# A minibinder against Bacillota endonuclease III

The binder covers a surface of endonuclease III, a DNA repair enzyme from Bacillota, where loops near the start of the chain lie beside two stretches from further along it. The starting design, a 65-residue minibinder, meets this surface mainly through its first two helices.

Target sequence: MSLRKRIKQILDLLCQEYPEAGTMLEFNSIFELLVAVILSAQTTDTQVNRVTAHLFSRYNTARDIADLDLAELEELIKAVGLYKNKAKNIQAMSKKLIEEYGGEVPAELDELIKLPGVGRKTANVVLAVGFGLPGLGVDTHVKRVANRLGLVHTQNADKVEKELKALIPQEMWSKSHHLLIWHGRRVCKARTPQCGQCVLDPLCPKIEYESARA

Starting binder: QKLTFEEIKRAGELNAYQFAKNKETAVGFAKQLKKWGLTKEQILEIIREMPNYEKYKEAFEKVLQ

Predicted complex (target, then binder):
């Protein structure tokens, strides 16, 4: 069976398993989404949503965040991991949006990655979830599941992104990103993959994968 | 990277739950479809099947004027 045929079967099965797969982050604007995705690094979606529910009730625009005292912003988000660096980054990002993009989040990958705190994963997620453009972000779940399924053979997130994008039709990039994440969280877990309950078991070569230390 | 209408329609169907979660993403998606040059009828074909379409209908109408 060709790799492209196997990927199609894998994605069809995952779509059946997780028909509602999508971001768990809560937001009411593309700017809020961008902030939430930055905050989500090494932090659960549940914890991010709790923090952003409070934050966005008072400060939900680039101007609002840019004008905050940094120590106050740190206090507002201190329940997320790496909160001091994230506060610095989202404030600097907000100022750059005002100064260089008219206060609006740009709809281009190359412009998004110029923003403080915004890497390729964040940029891809914002393009896909916020703008409805093709995007496939690579986090630890995507990387692990794609390697175990034999879809890629690299630990480098940028190479995983490139290889998956070459194999998956563009209209499926955003959904595939979420399907791989949901599967990695629920079944294809880092320490104890639940292969006995995995719908993909007949298609999976179970390539050994060693998670990087946090 | 230019998608065909059928590819855009499939992407909308696959991500319908995500776009329907809030008004801003639903409206933003409709604005992007208009920017891609889709006609009002083509955009309506895609968005009227989304969850919560009726909830956002007035906002969609403003975008599609």
């Amino acid at each position: 069976m060709s790799l492209r045929k196997r990927i199609k079967q894998i994605l069809d099965l995952l779509c059946q398993e997780y028909p509602e797969a999508g971001t768990m982050l809560e937001f009411n604007s593309i700017f809020e989404l961008l902030v939430a995705v930055i905050l989500s690094a090494q932090t659960t979606d549940t914890q991010v949503n709790r923090v952003t529910a409070h934050l966005f009730s008072r400060y939900n625009t680039a101007r609002d965040i840019a004008d905050l005292d940094l120590a106050e912003l740190e206090e507002l988000i201190k329940a997320v991991g790496l909160y001091k660096n994230k506060a610095k980054n989202i404030q600097a990002m907000s100022k750059k949006l005002i100064e260089e993009y008219g206060g609006e989040v740009p709809a281009e990958l190359d412009e998004l990655i110029k923003l403080p705190g915004v890497g390729r994963k964040t940029a891809n997620v914002v393009l896909a979830v916020g703008f409805g453009l093709p995007g496939l972000g690579v986090d630890t779940h995507v990387k692990r599941v794609a390697n175990r399924l034999g879809l890629v053979h690299t630990q480098n997130a940028d190479k995983v992104e490139k290889e998956l994008k070459a194999l998956i039709p563009q209209e499926m990039w955003s959904k595939s990103h979420h399907l791989l994440i949901w599967h990695g969280r629920r079944v294809c877990k880092a320490r104890t993959p639940q292969c006995g309950q995995c719908v993909l078991d007949p298609l999976c070569p179970k390539i050994e994968y060693e998670s990087a230390r946090a | 990277q230019k998608l065909t209408f059928e590819e855009i329609k499939r992407a909308g169907e696959l991500n319908a739950y995500q776009f329907a979660k809030n008004k801003e993403t639903a409206v933003g998606f409709a604005k992007q479809l208009k920017k891609w040059g889709l006609t009002k009828e083509q955009i309506l074909e895609i968005i009227r099947e989304m969850p919560n379409y009726e909830k956002y209908k007035e906002a969609f109408e403003k975008v599609l004027q």

Binder helix 1 runs from target Gln170, Glu171, Met172 and Lys175 across to Glu20 and Thr23. Helix 2 lies against target Phe27, Asn28, Ser29 and Leu133. All structures and binding outcomes here are computed predictions, and none has been measured. Each mutant is made from, and compared with, the baseline, meaning the best design so far. Substitutions always refer to the binder.

## Asn15→Tyr

The predicted effect of Asn15→Tyr is negative. In helix 1, Asn15 only grazes target Ser174 and Lys175, and the mutant has no reliably modelled pose. A large aromatic ring may not fit here, though no contacts confirm that. Asn15 stays.

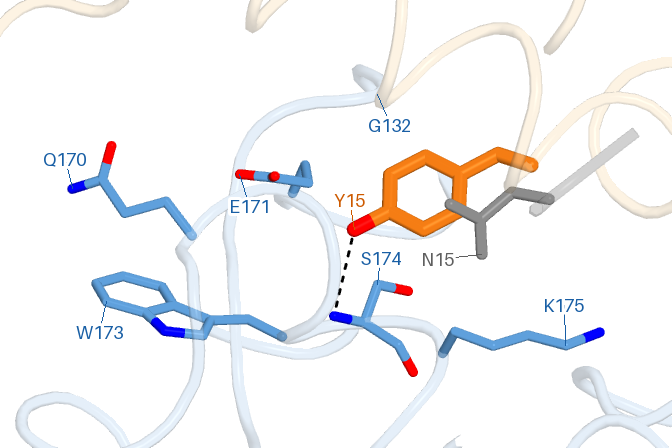
Asn15→Tyr near target Ser174 and Lys175, with the old side chain gray, the new one orange and target residues blue. These views use one predicted model apiece and draw its polar contacts as dashes; the description keeps to bonds found in a majority of the models.

## Gln18→Ala and Lys21→Val

With Gln18→Ala and Lys21→Val, predicted binding is weaker. Both original helix 1 residues hydrogen-bond to the backbone of target Thr23, and Gln18 also rests against Thr23 and Val129. Neither new side chain can form such a bond, a plausible cost, but the mutant's placement is uncertain and the two effects cannot be separated. Neither is kept.

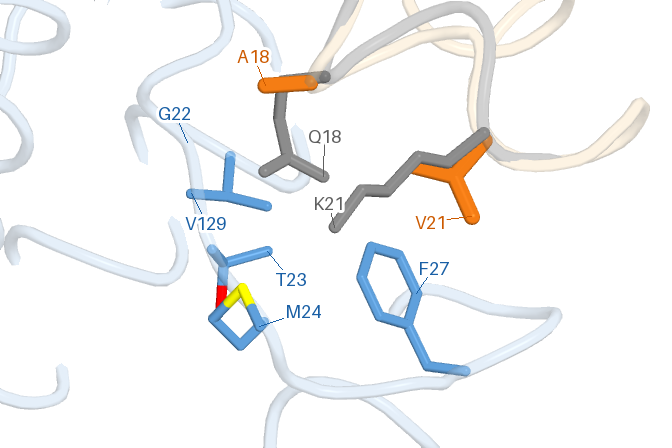
Gln18→Ala and Lys21→Val, laid onto the baseline pose, near target Thr23, Phe27 and Val129.

## Gln18→Tyr and Thr25→Leu

The mutant combining Gln18→Tyr and Thr25→Leu scores below the baseline. It replaces the amide that bonds to target Thr23 with a ring, and enlarges the helix 2 residue touching target Phe27. Crowding is possible at either position, but no dependable pose emerges to show it. The pair is dropped.

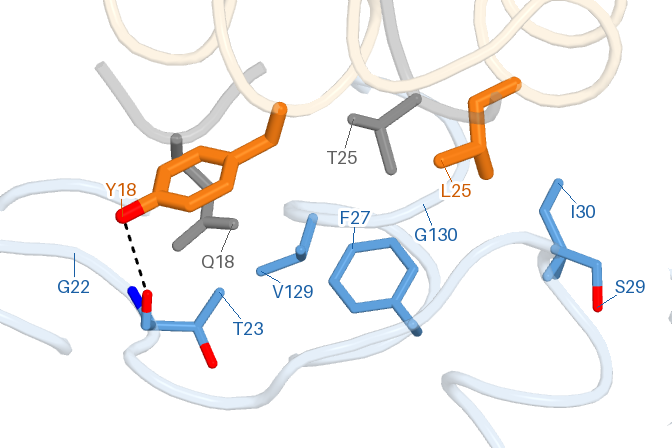
Gln18→Tyr and Thr25→Leu with target Thr23, Phe27 and Val129.

## Gln18→Tyr

On its own, Gln18→Tyr is predicted to bind worse, again without a trustworthy pose. This substitution is therefore unfavorable even without Leu25. Glutamine's flexible amide probably reaches the target Thr23 backbone in a way that a rigid tyrosine cannot, and Gln18 is retained.

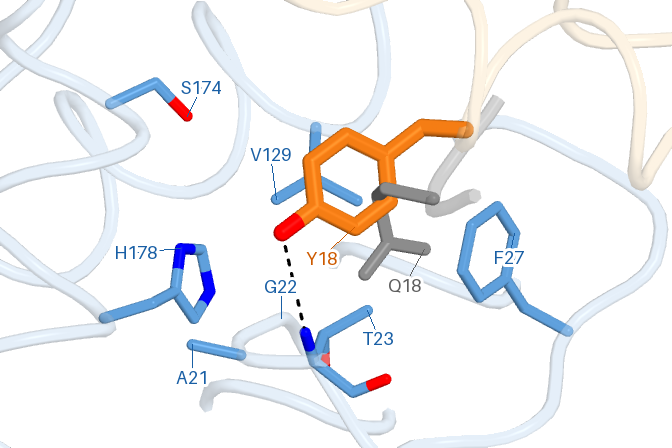
Gln18→Tyr beside target Thr23, Val129 and His178.

## Ala11→Ile

Predicted affinity rises sharply with Ala11→Ile. Both residues sit in helix 1 against target Glu171, and the only other difference is that binder Gln1 loses its packing with target Gln170. No new partner accounts for the gain, but isoleucine may cover the nonpolar stem of Glu171 more fully than a methyl group does. This mutant becomes the baseline.

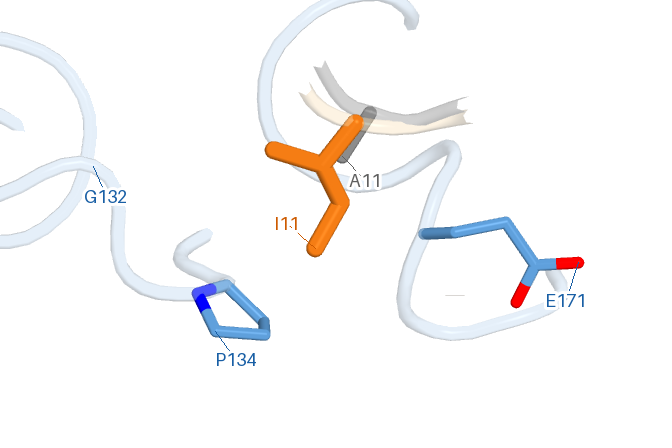
Ala11→Ile with target Gly132, Pro134 and Glu171.

## Glu7→Asn

Glu7→Asn makes predicted binding much weaker. Glu7, early in helix 1, lies against target Glu171, so removing its like charge might seem helpful. Yet the mutant cannot be placed with confidence. Asparagine is shorter and less suited to a helix, which may outweigh any relief from repulsion. Glu7 stays.

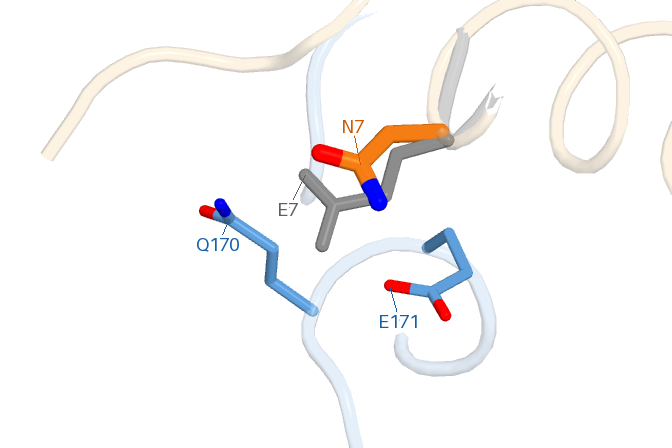
Glu7→Asn, laid onto the baseline pose, beside target Gln170 and Glu171.

## Phe19→Tyr and Trp36→Phe

Together, Phe19→Tyr and Trp36→Phe have a negative predicted effect. Tyr19 in helix 1 keeps the contact with target Gly132 and adds a hydrogen bond to the Ala128 backbone. Phe36 in helix 2 still touches target Leu133, and binder Gln32 gains contact with Phe131. These contacts do not explain the decline, and neither substitution is carried forward.

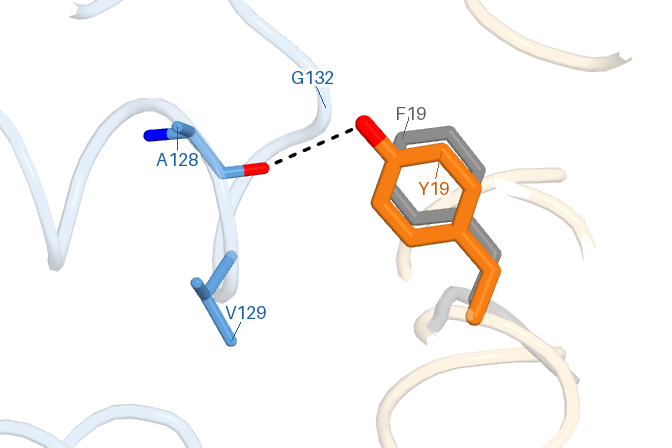
Phe19→Tyr with target Ala128, Val129 and Gly132.

## Lys21→Asn

Predicted affinity falls with Lys21→Asn. Lysine bonds to the target Thr23 backbone from the end of helix 1, whereas asparagine makes no lasting contact. Binder Asn22 gains packing against target Phe27, apparently too little to compensate. Along with the earlier valine mutant, this suggests a need for a long hydrogen-bond donor. Lys21 remains.

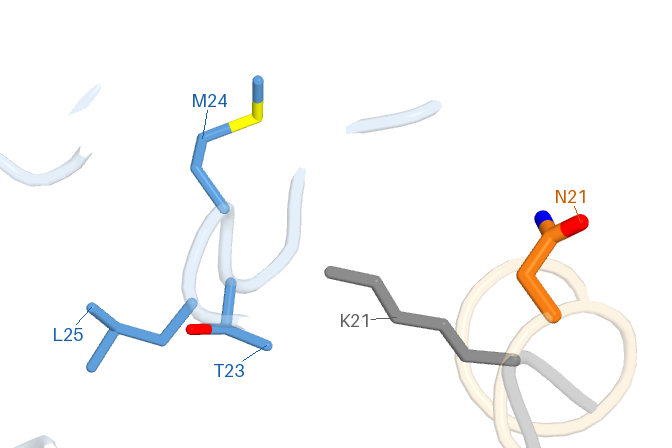
Lys21→Asn near target Thr23, Met24 and Leu25.

## Glu24→Leu

The Glu24→Leu mutant is predicted to bind worse. Near the start of helix 2, glutamate touches target Asn28 and Ser29, while leucine touches Phe27 and Ser29. The backbone bonds from binder Lys21 to target Thr23 and from binder Asn22 to target Phe27 disappear, as does Gln18's packing on target Val129. Leucine's new hydrophobic contact may shift the neighboring residues out of position. It is not adopted.

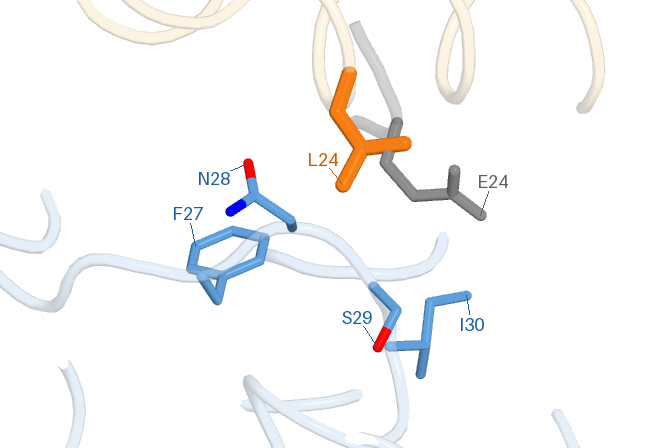
Glu24→Leu with target Phe27, Asn28 and Ser29.

## Glu24→Gln

Glu24→Gln scores about level with the baseline. Glutamine preserves the contacts with target Asn28 and Ser29. Set beside leucine, it suggests that a long polar side chain matters here more than a negative charge. The baseline keeps Glu24.

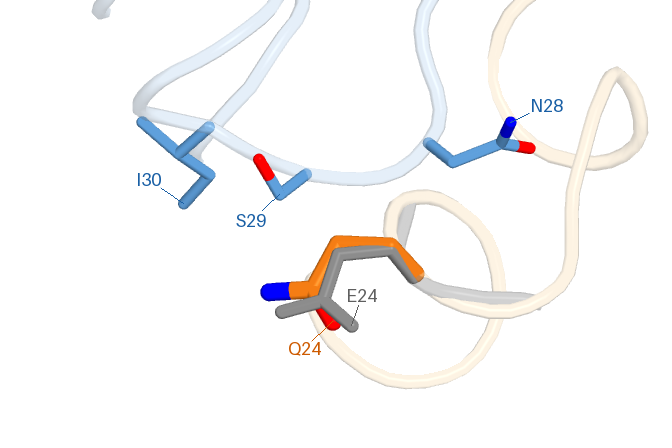
Glu24→Gln with target Asn28, Ser29 and Ile30.

## Tyr17→Phe and Trp36→Tyr

Predicted binding is much stronger with Tyr17→Phe and Trp36→Tyr. Phe17 in helix 1 still lies against target Glu20. Tyr36 keeps the contact with target Leu133, and its hydroxyl allows a new hydrogen bond to the Phe131 backbone.

Elsewhere, binder Glu7 gains a hydrogen bond to target Gln170, Ile11 reaches target Pro134, and Lys21 meets target Phe27. Binder Glu24 and Gln32 lose their packing with target Ser29 and Leu133, respectively. The binder may be settling more closely overall, but neither substitution can be credited alone. Both enter the baseline.

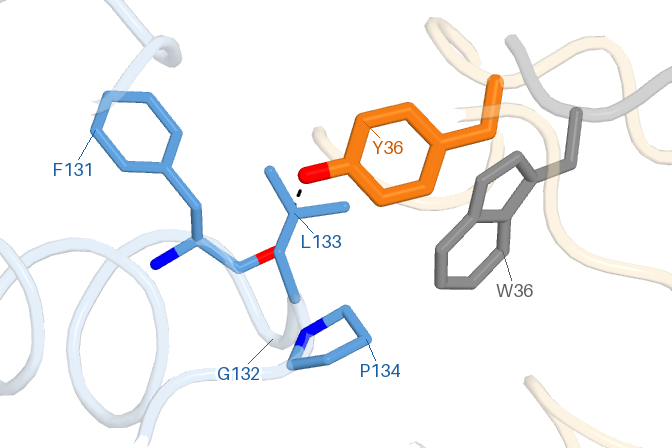
Trp36→Tyr with target Phe131, Gly132, Leu133 and Pro134.

## Leu14→Val and Phe17→Ile

Leu14→Val with Phe17→Ile scores far below the baseline. Leu14 touches target Met172 and Lys175 and has a backbone hydrogen bond with Lys175, but valine retains only Met172. Ile17 still meets target Glu20. Hydrogen bonds from binder Glu7, Asn15 and Gln18 to target Gln170, Ser174 and His178, respectively, are lost, while helix 2 regains packing on Ser29 and Leu133. Two smaller, beta-branched residues may seat helix 1 poorly, though their shares are unknown. Both are discarded.

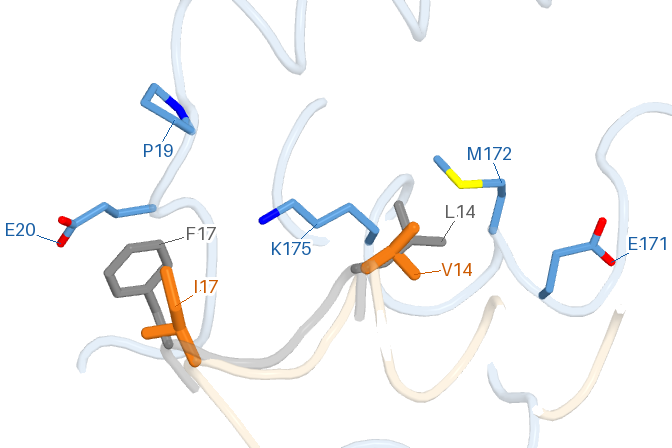
Leu14→Val and Phe17→Ile with target Pro19, Glu20, Met172 and Lys175.

## Gly28→Ala

The predicted effect of Gly28→Ala is strongly negative. Glycine in helix 2 has no persistent target contact, and alanine just brushes target Gly130. Binder Phe17, Phe29 and Gln32 gain packing, but Glu7 loses its bond to target Gln170, Asn22 its bond to target Asn28, and Lys21 its contact with target Phe27. Even a methyl group may be enough to nudge the helix aside. Gly28 stays.

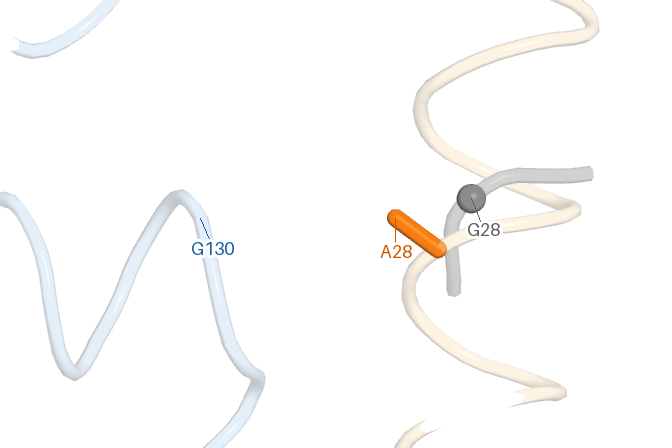
Gly28→Ala beside target Gly130.

## Ile8→Phe and Thr25→Ser

Ile8→Phe and Thr25→Ser together raise predicted affinity. In helix 1, Ile8 has no stable contact and Phe8 only skims target Leu133. Ser25 trades threonine's packing on target Phe27 for a hydrogen bond to the Val129 backbone. Binder Asn22 and Glu24 now lie against Phe27, and Phe17 reaches target Pro19.

The bonds to target Ser174 and His178 are lost, along with Gln18's packing on Val129, so these appear dispensable here. A smaller residue at 25 may let helix 2 approach more closely, but Phe8 could also contribute. The pair joins the baseline.

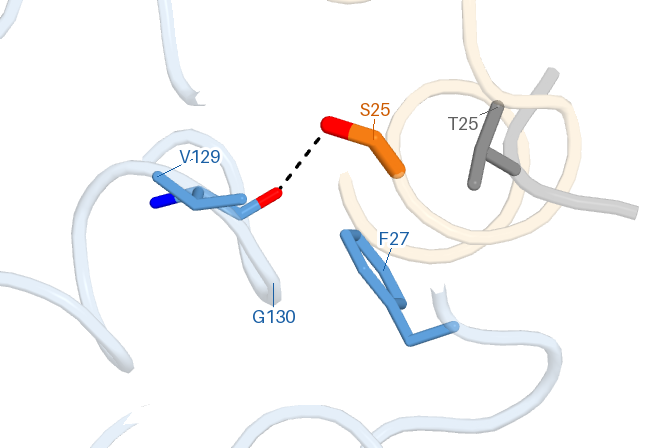
Thr25→Ser with target Phe27, Val129 and Gly130.

## Leu3→Lys and Phe29→His

With Leu3→Lys and Phe29→His, the binder is predicted to bind far worse. Leu3, in the opening loop, rests on target Pro134 and Gln170, and Phe29 in helix 2 covers target Gly132. Making both more polar probably weakens this nonpolar packing, but no reliable pose shows which matters more. Neither is kept.

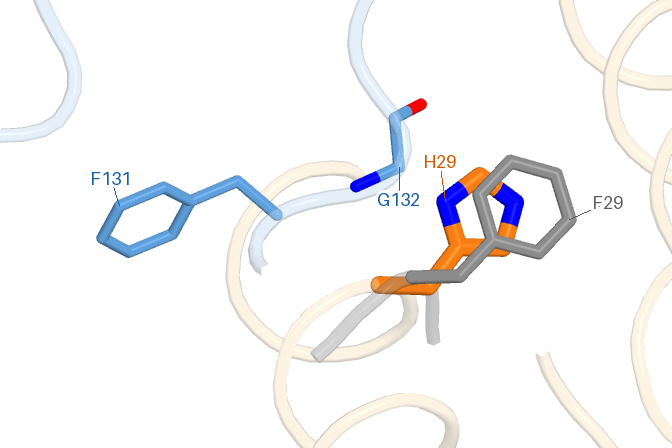
Phe29→His near target Phe131 and Gly132.

## The final design

The best design carries Ile8→Phe, Ala11→Ile, Tyr17→Phe, Thr25→Ser and Trp36→Tyr. Its interface is confidently modelled, and its predicted binding is much stronger than the starting design's.

Final binder: QKLTFEEFKRIGELNAFQFAKNKESAVGFAKQLKKYGLTKEQILEIIREMPNYEKYKEAFEKVLQ

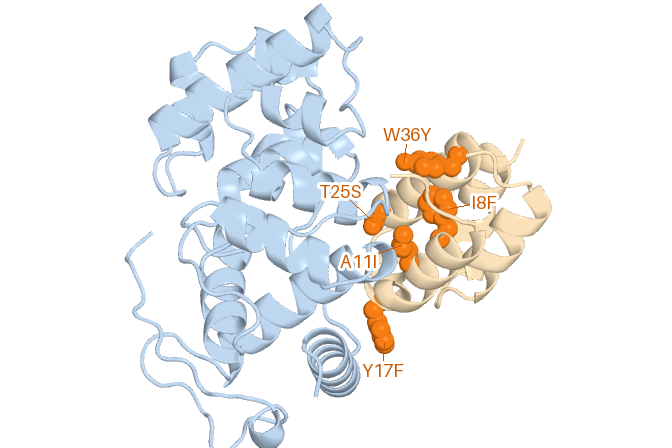
The final complex, with the target pale blue, the binder pale orange and side chains that differ from the start as orange spheres.

## What the predictions favor on this target

The predictions favor nonpolar binder side chains along target Pro134 and Gln170 to Lys175: Leu3, Ile11 and Leu14. Isoleucine at 11 is the one gain traced to a single substitution. Glu7 is preferred to asparagine despite lying near target Glu171.

Binder aromatics cover the target's loops, with Phe17 on Pro19 and Glu20, Phe19 and Phe29 on Gly132, and Tyr36 on Leu133. The evidence for these comes from paired substitutions, and Tyr36's bond to Phe131 does not persist in the final model.

Exposed target backbone suits polar binder residues of the right reach: Gln18 and Lys21 for Thr23, Asn22 for Phe27, and Ser25 for Val129. Position 24 accepts glutamate or glutamine, and position 28 favors glycine.

The predictions argue against tyrosine at 15 or 18, asparagine at 7 or 21, leucine at 24 and even alanine at 28. They also disfavor shrinking 14 and 17 together, or making 3 and 29 polar together. An added contact is not enough in itself, since several mutants gain one and still fall in predicted affinity.